Interviewer: What surface does this minibinder cover on tubulin-specific chaperone A from Cunninghamellaceae?

Target: MAPNTKQQIAQMHEQLVHIAQKCSQTAHSNYSADDIRQLQNKLSHIDEKYQEKVLHAQQNSNVDPYEVPGEAQIANELSIVHDAITSMLQNVD

Starting binder: MSLPQVLDILYSIFNRRINFVEDQIAILEGSASPATMRRLRAELAKLKRERAESVRVVEARFRRRNA

This is the structural model for those sequences.
Amino acid sequence: MAPNTKQQIAQMHEQLVHIAQKCSQTAHSNYSADDIRQLQNKLSHIDEKYQEKVLHAQQNSNVDPYEVPGEAQIANELSIVHDAITSMLQNVD
Amino acid sequence: MSLPQVLDILYSIFNRRINFVEDQIAILEGSASPATMRRLRAELAKLKRERAESVRVVEARFRRRNA
């Protein structure tokens, strides 16, 4: 049994905030390919958790996950962090 | 970092996200609202455009520096 939906959303949000903070810190340093790979790996773990949640919701109900409070916010935050990481890569010295 | 290293990472990042959105579309086909499906398909198209643009930006930067 998974934790309740609000707890899962809060955990993903906190992780995404942390990744966004690491992106900002890394962008102001002399970052390497390994730094970008680490950020991408962190993001991908959250992507996987979110996808598992969407699949579980579809299997157990006809609930549109984007109609669940907080889940659309997580999807948007995933996109924002993805854009931050790709921007860092485009600006590699 | 070399151009091949940067491109490898760039494709990896974009393709992972593109595959994620494609999987979401496949999972939700027929069950999510039309607004949700339009949003997902727009995101997929955006990612593909951004992937192509990012590749061009990176290649142009390396060409200029190594010319």

Designer: Its two helices cover a mostly helical face, running from target A33 and L89, past Q40 and H82, to V54 and Y66. All structures and outcomes here are computed, not measured, with each effect coming from a comparison of predicted interfaces. Each variant is built on and judged against the incumbent, the best design so far.

Interviewer: Binder I13 touches target Q40 and T86, R17 pairs with target D47, and I27 meets target L55 and Q58. Does I13N+R17W+I27V damage the interface?

Designer: No, predicted binding improves greatly, making this the incumbent. N13 hydrogen-bonds to target Q40, W17 to target D47, and V27 touches target Q58 and Q59. Asparagine may suit its polar surroundings, though no replacement is isolated.

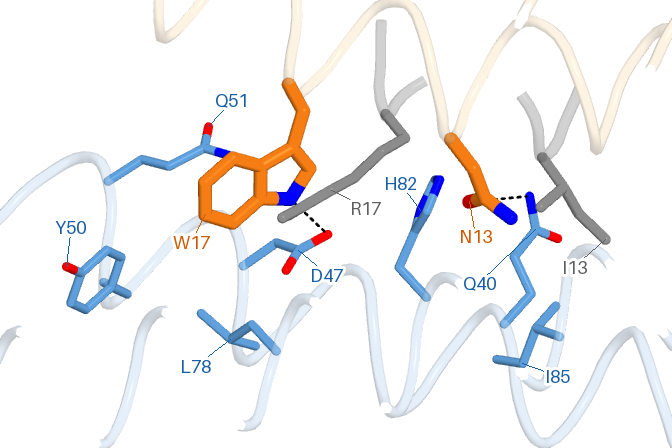
R17W and I13N near target Q40, D47 and H82, with old side chains gray, new ones orange and target residues blue. Only one of the repeated predictions is pictured each time, with dashes for its possible hydrogen bonds; the text follows the consensus of the predictions, so the two can differ.

Interviewer: Binder D23 touches target L55, L28 meets target Q58 and N62, and S54 hydrogen-bonds to target Q90. Is D23E+L28G+S54N likely to hurt?

Designer: Yes, it is predicted to. E23 and N54 keep those contacts, but G28 only grazes target Q58, so losing leucine's bulk may matter.

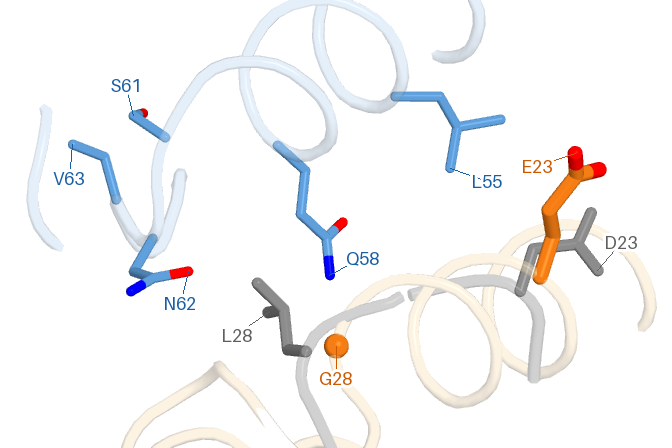
L28G and D23E near target L55, Q58 and N62.

Interviewer: Binder S12 grazes target Q40, V27 meets target Q58 and Q59, and S31's backbone bonds to target N62. Would S12T+V27I+S31A hurt how the binder sticks?

Designer: Yes, it's predicted to hurt badly. No reliable bound arrangement emerges, and the old contacts don't explain why such modest changes cost so much.

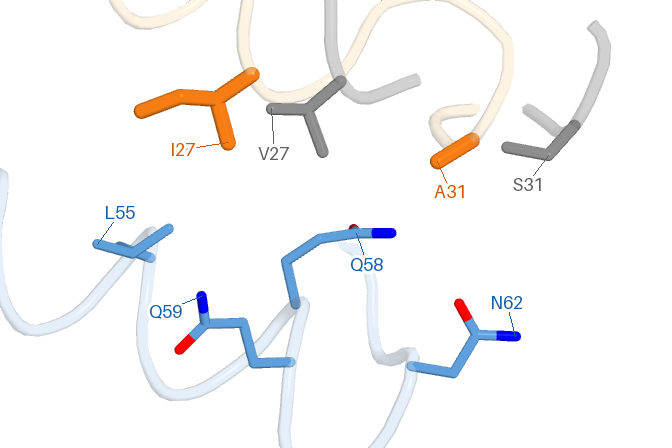
V27I and S31A near target Q58, Q59 and N62.

Interviewer: Binder R16 pairs with target D47, A52 has no steady partner, and V57 touches target Q90. Is R16K+A52E+V57A better or worse than the incumbent?

Designer: Far worse in the prediction, with no dependable placement. Alanine may give up useful packing, or lysine may reach target D47 less well.

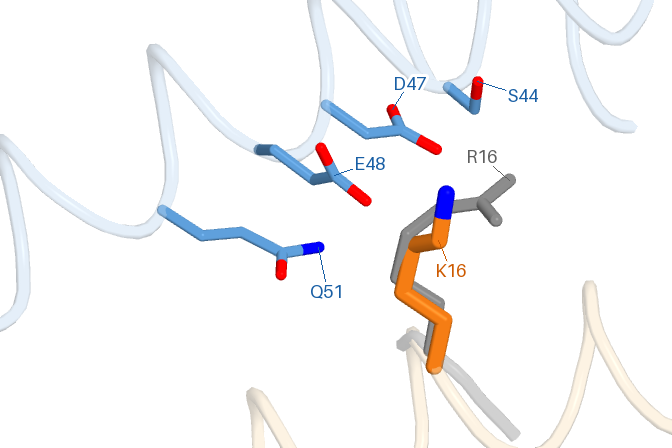
R16K, overlaid on the incumbent's pose, near target S44 and D47.

Interviewer: Binder S12 grazes target Q40, while W17 contacts target D47, Y50 and L78. Sort S12D+W17R: stronger, weaker or unchanged?

Designer: Stronger, as modelled, and the new incumbent. D12 still only grazes target Q40, while R17 hydrogen-bonds to target S79 and forms a salt bridge with target D83. That charge pairing may help, but the replacements share the credit.

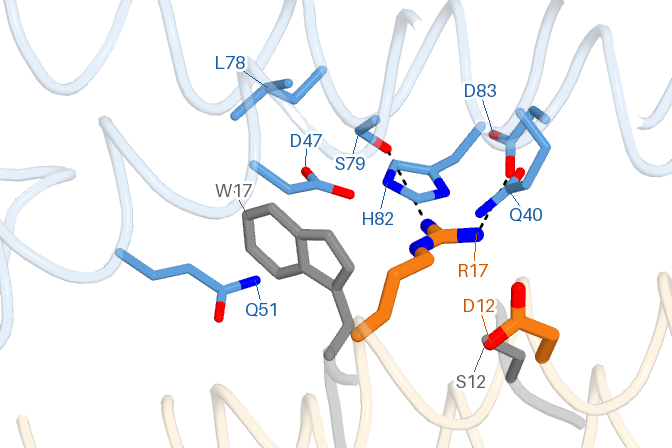
W17R and S12D near target Q40, S79 and D83.

Interviewer: Binder F14 rests on target T86, R39 pairs with target D64, and S54 bonds to target Q90. Does F14L+R39D+S54Q damage the interface?

Designer: Yes, predicted binding suffers severely, leaving no credible complex. One plausible cause is repulsion between the new aspartate and target D64.

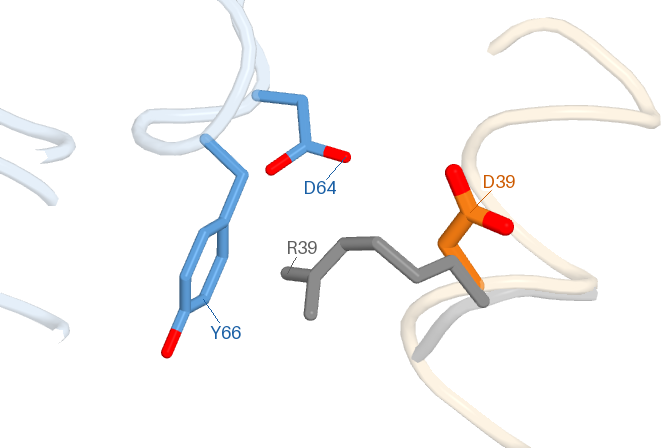
R39D, overlaid on the incumbent's pose, near target D64 and Y66.

Interviewer: Binder M1 touches target S32, A33 and V92, and R17 engages target S79, H82 and D83. Is M1K+R17S likely to hurt?

Designer: Yes, heavily, and the predicted placement becomes uncertain. Serine lacks arginine's reach and charge, while lysine may fit methionine's partly nonpolar site poorly.

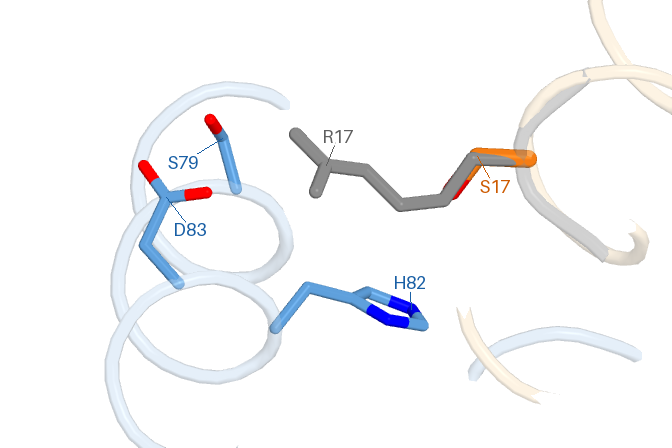
R17S, overlaid on the incumbent's pose, near target S79, H82 and D83.

Interviewer: Binder Q5 brushes target R37, D23 touches target L55, and Q24 hydrogen-bonds to target Q58. Would Q5E+D23R+Q24R loosen the hold?

Designer: Yes, it's predicted to. E5 touches target A33, R23 stays on target L55, and R24 pairs with target D64. That salt bridge apparently cannot offset the changes, including the lost bond to target Q58.

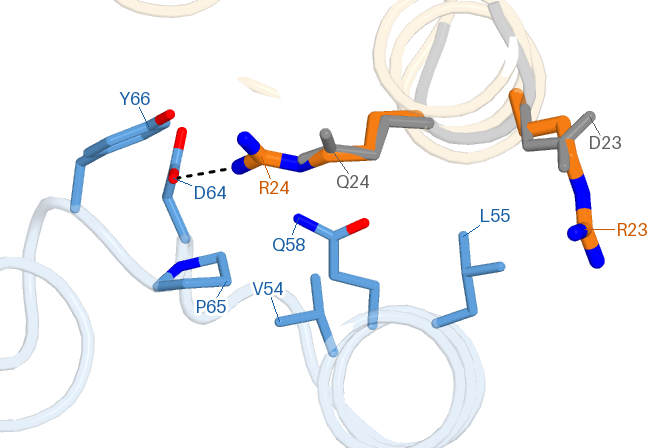
Q24R and D23R near target L55, Q58 and D64.

Interviewer: Binder N19, A26 and A60 have no steady target contacts. Does N19R+A26R+A60R bind better or worse?

Designer: Neither; predicted binding is about equal, so the incumbent stays. The arginines find no lasting partners either, which probably explains the tolerance.

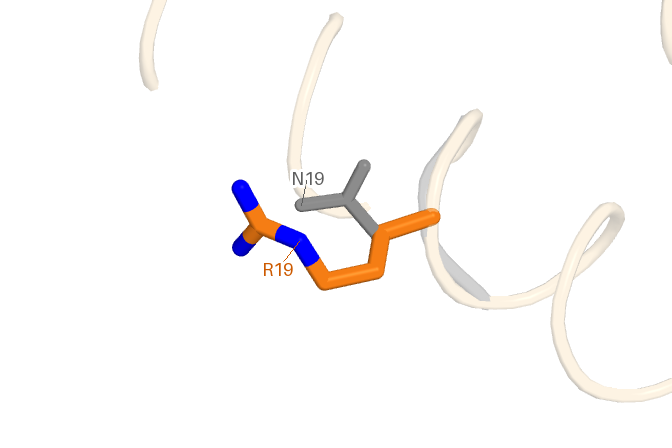
N19R, with no target residue close enough to draw.

Interviewer: Binder I9 touches target A33, R37 and L89, R17 pairs with target D83, and Q24 bonds to target Q58. Is I9L+R17Y+Q24H stronger, weaker or unchanged?

Designer: Weaker, by prediction. L9 keeps its neighbours, Y17 lies on target S79 and H82 without a salt bridge, and H24 bonds to target Y66 instead. Binder N13 also loses target Q40, so disrupted polar contacts may be responsible.

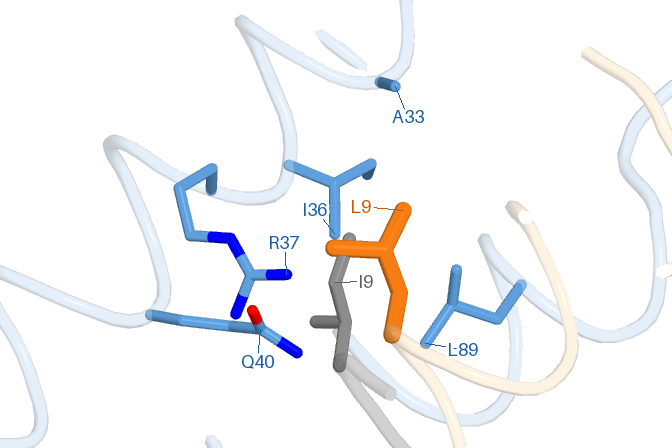
I9L near target A33, I36, R37 and L89.

Interviewer: Binder V6 rests on target L89, and L28 on target Q58 and N62. Does V6N+L28Q damage the interface?

Designer: Yes, binding is expected to suffer. Q28 gains a hydrogen bond to target V63's backbone, but N6 only skims target A33, L89 and V92. That nonpolar patch probably suits an amide poorly.

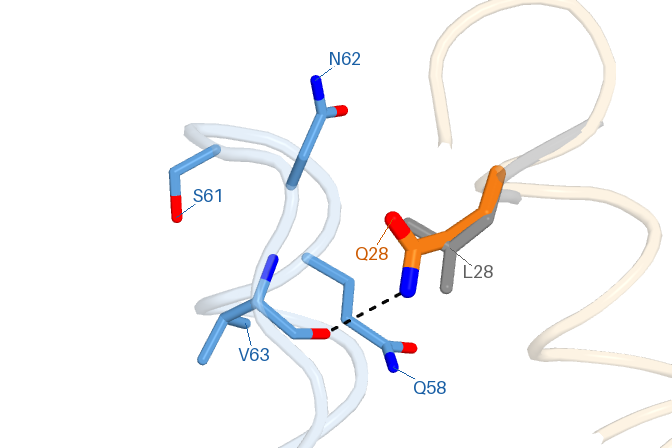
L28Q near target Q58, N62 and V63.

Interviewer: Binder M1 touches target S32, A33 and V92, and Q24 bonds to target Q58. Is M1Y+Q24H likely to hurt?

Designer: Yes, the predicted loss is large. Y1 bonds to target D34 but leaves V92, and H24 simply leans on target V54. Rigid rings may fit these sites poorly.

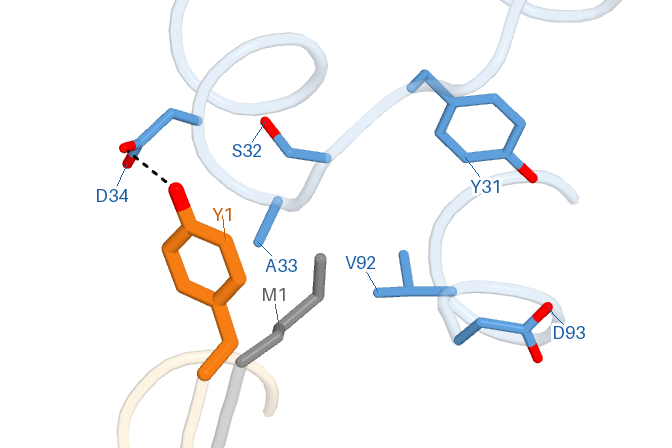
M1Y near target S32, A33, D34 and V92.

Interviewer: Binder D12 grazes target Q40, Q24 bonds to target Q58, and R61 engages target N91, V92 and D93. Would D12A+Q24I+R61M hurt how it sticks?

Designer: Yes, it's predicted to hurt greatly, with no trustworthy arrangement. These nonpolar side chains cannot reproduce the hydrogen bonds or R61's salt bridge, a likely cause.

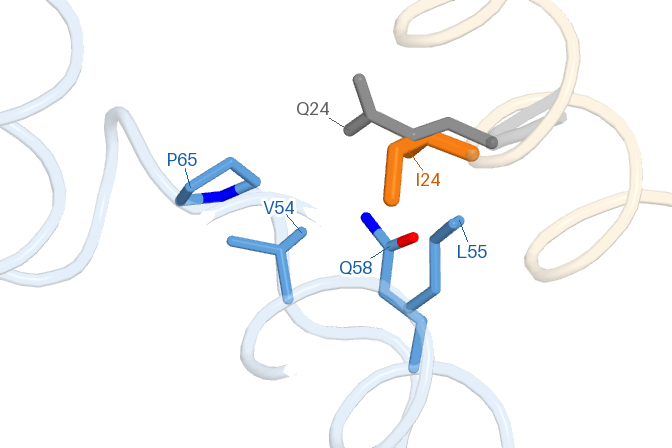
Q24I, overlaid on the incumbent's pose, near target V54 and Q58.

Interviewer: Binder F20 covers target Y50, Q51, V54 and L55, S31 bonds to target N62, and R39 pairs with target D64. Is F20R+S31G+R39K better or worse?

Designer: Worse, as computed. R20 pairs with target D47, K39 with target D64 and E67, and G31 scarcely reaches target N62. Extra salt bridges seemingly cannot replace the aromatic packing and loop contact.

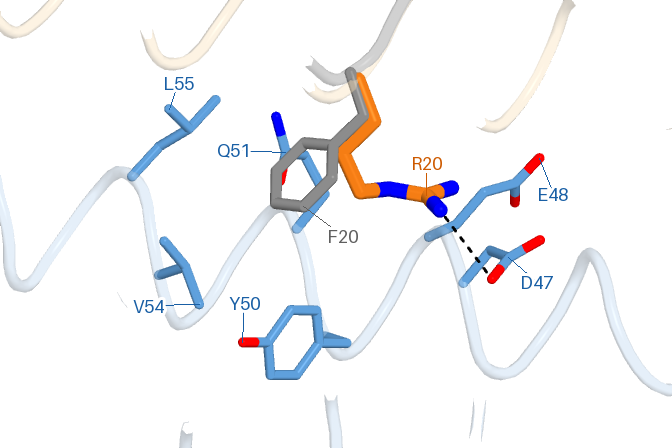
F20R near target D47, Q51, V54 and L55.

Interviewer: Binder M1 touches target S32, A33 and V92, R16 meets target S44, and V58 meets target Q90. Sort M1S+R16P+V58I: stronger, weaker or unchanged?

Designer: Stronger in the prediction, so it becomes the incumbent. S1 hydrogen-bonds to the backbone of target A33 and D93, I58 adds packing against target L89, and P16 only brushes target Q51. Those gains may outweigh proline's usual strain on a helix and binder R17's lost salt bridge.

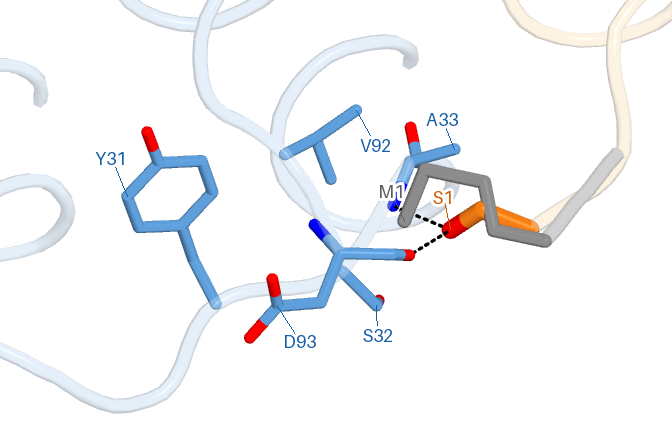
M1S near target A33, V92 and D93.

Interviewer: Binder L28 now grazes target Q58 and N62, while I58 sits against target L89 and Q90. Does L28E+I58R damage the interface?

Designer: Yes, predicted binding suffers greatly, and no convincing complex forms. Placing a charge against target L89 may be costly, though E28 could contribute.

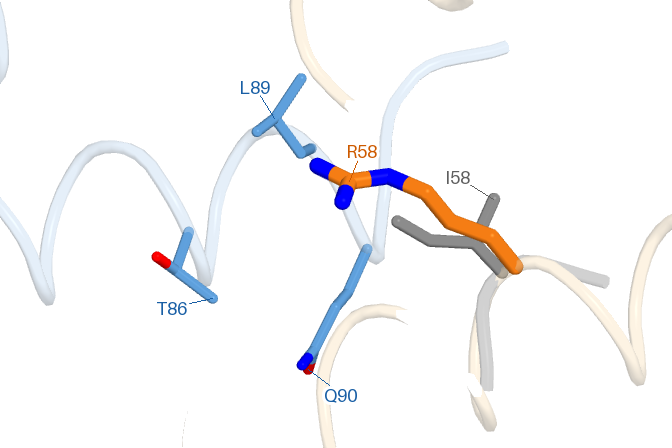
I58R, overlaid on the incumbent's pose, near target L89 and Q90.

Interviewer: Binder F14 touches target T86, F20 covers target Q51, V54 and L55, and Q24 skims target V54 and Q58. Is F14L+F20Q+Q24V likely to hurt?

Designer: Yes, severely, with no reliable placement predicted. Removing both aromatic rings probably strips away important packing.

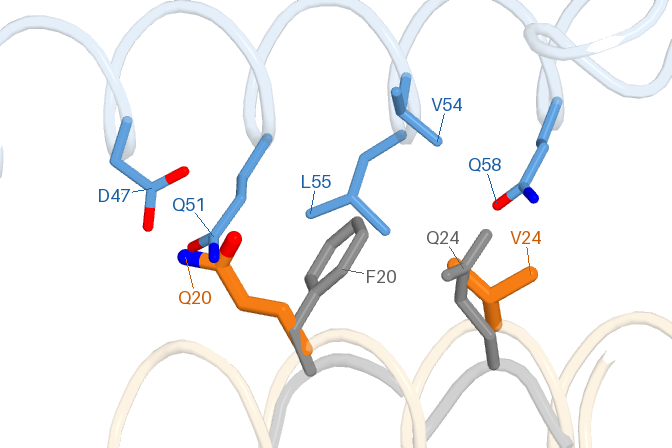
F20Q and Q24V, overlaid on the incumbent's pose, near target Q51, V54 and L55.

Interviewer: Which design ranks best overall?

Designer: The one carrying M1S+S12D+N13's replacement I13N, together with R16P+I27V+V58I. It is predicted to bind far better than the start.

Its sequence is: SSLPQVLDILYDNFNPRINFVEDQIAVLEGSASPATMRRLRAELAKLKRERAESVRVIEARFRRRNA

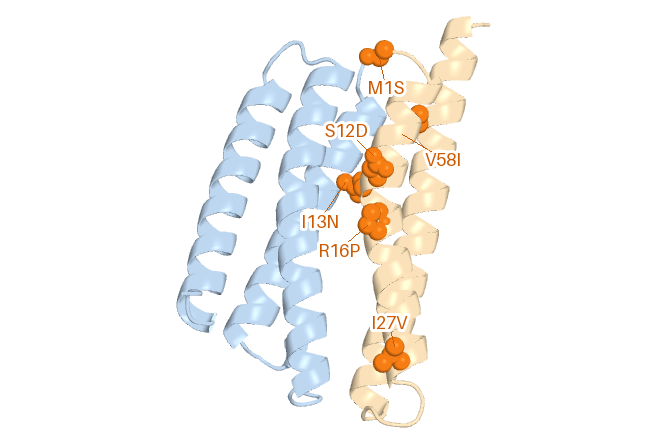
The whole final complex, with the target pale blue, the binder pale orange and side chains that differ from the start as orange spheres.

Interviewer: What does this target want from a binder?

Designer: The predictions favor nonpolar side chains at binder positions 6, 9, 10 and 58 around target L89, with phenylalanines at 14 against target T86 and at 20 against target V54 and L55. They also favor matched polar partners: binder S1 with the target backbone, D12 with target R37, N13 with target Q40, and arginines at 17, 39 and 61 with target H82, D64 and D93, respectively.

Binder positions 19, 26 and 60 tolerate arginine. Since replacements come in groups, the cautions are inferences: avoid polar groups at binder positions 6, 20 and 58, an acid facing target D64, and replacing binder Q24 or L28, because every variant that does so ranks lower.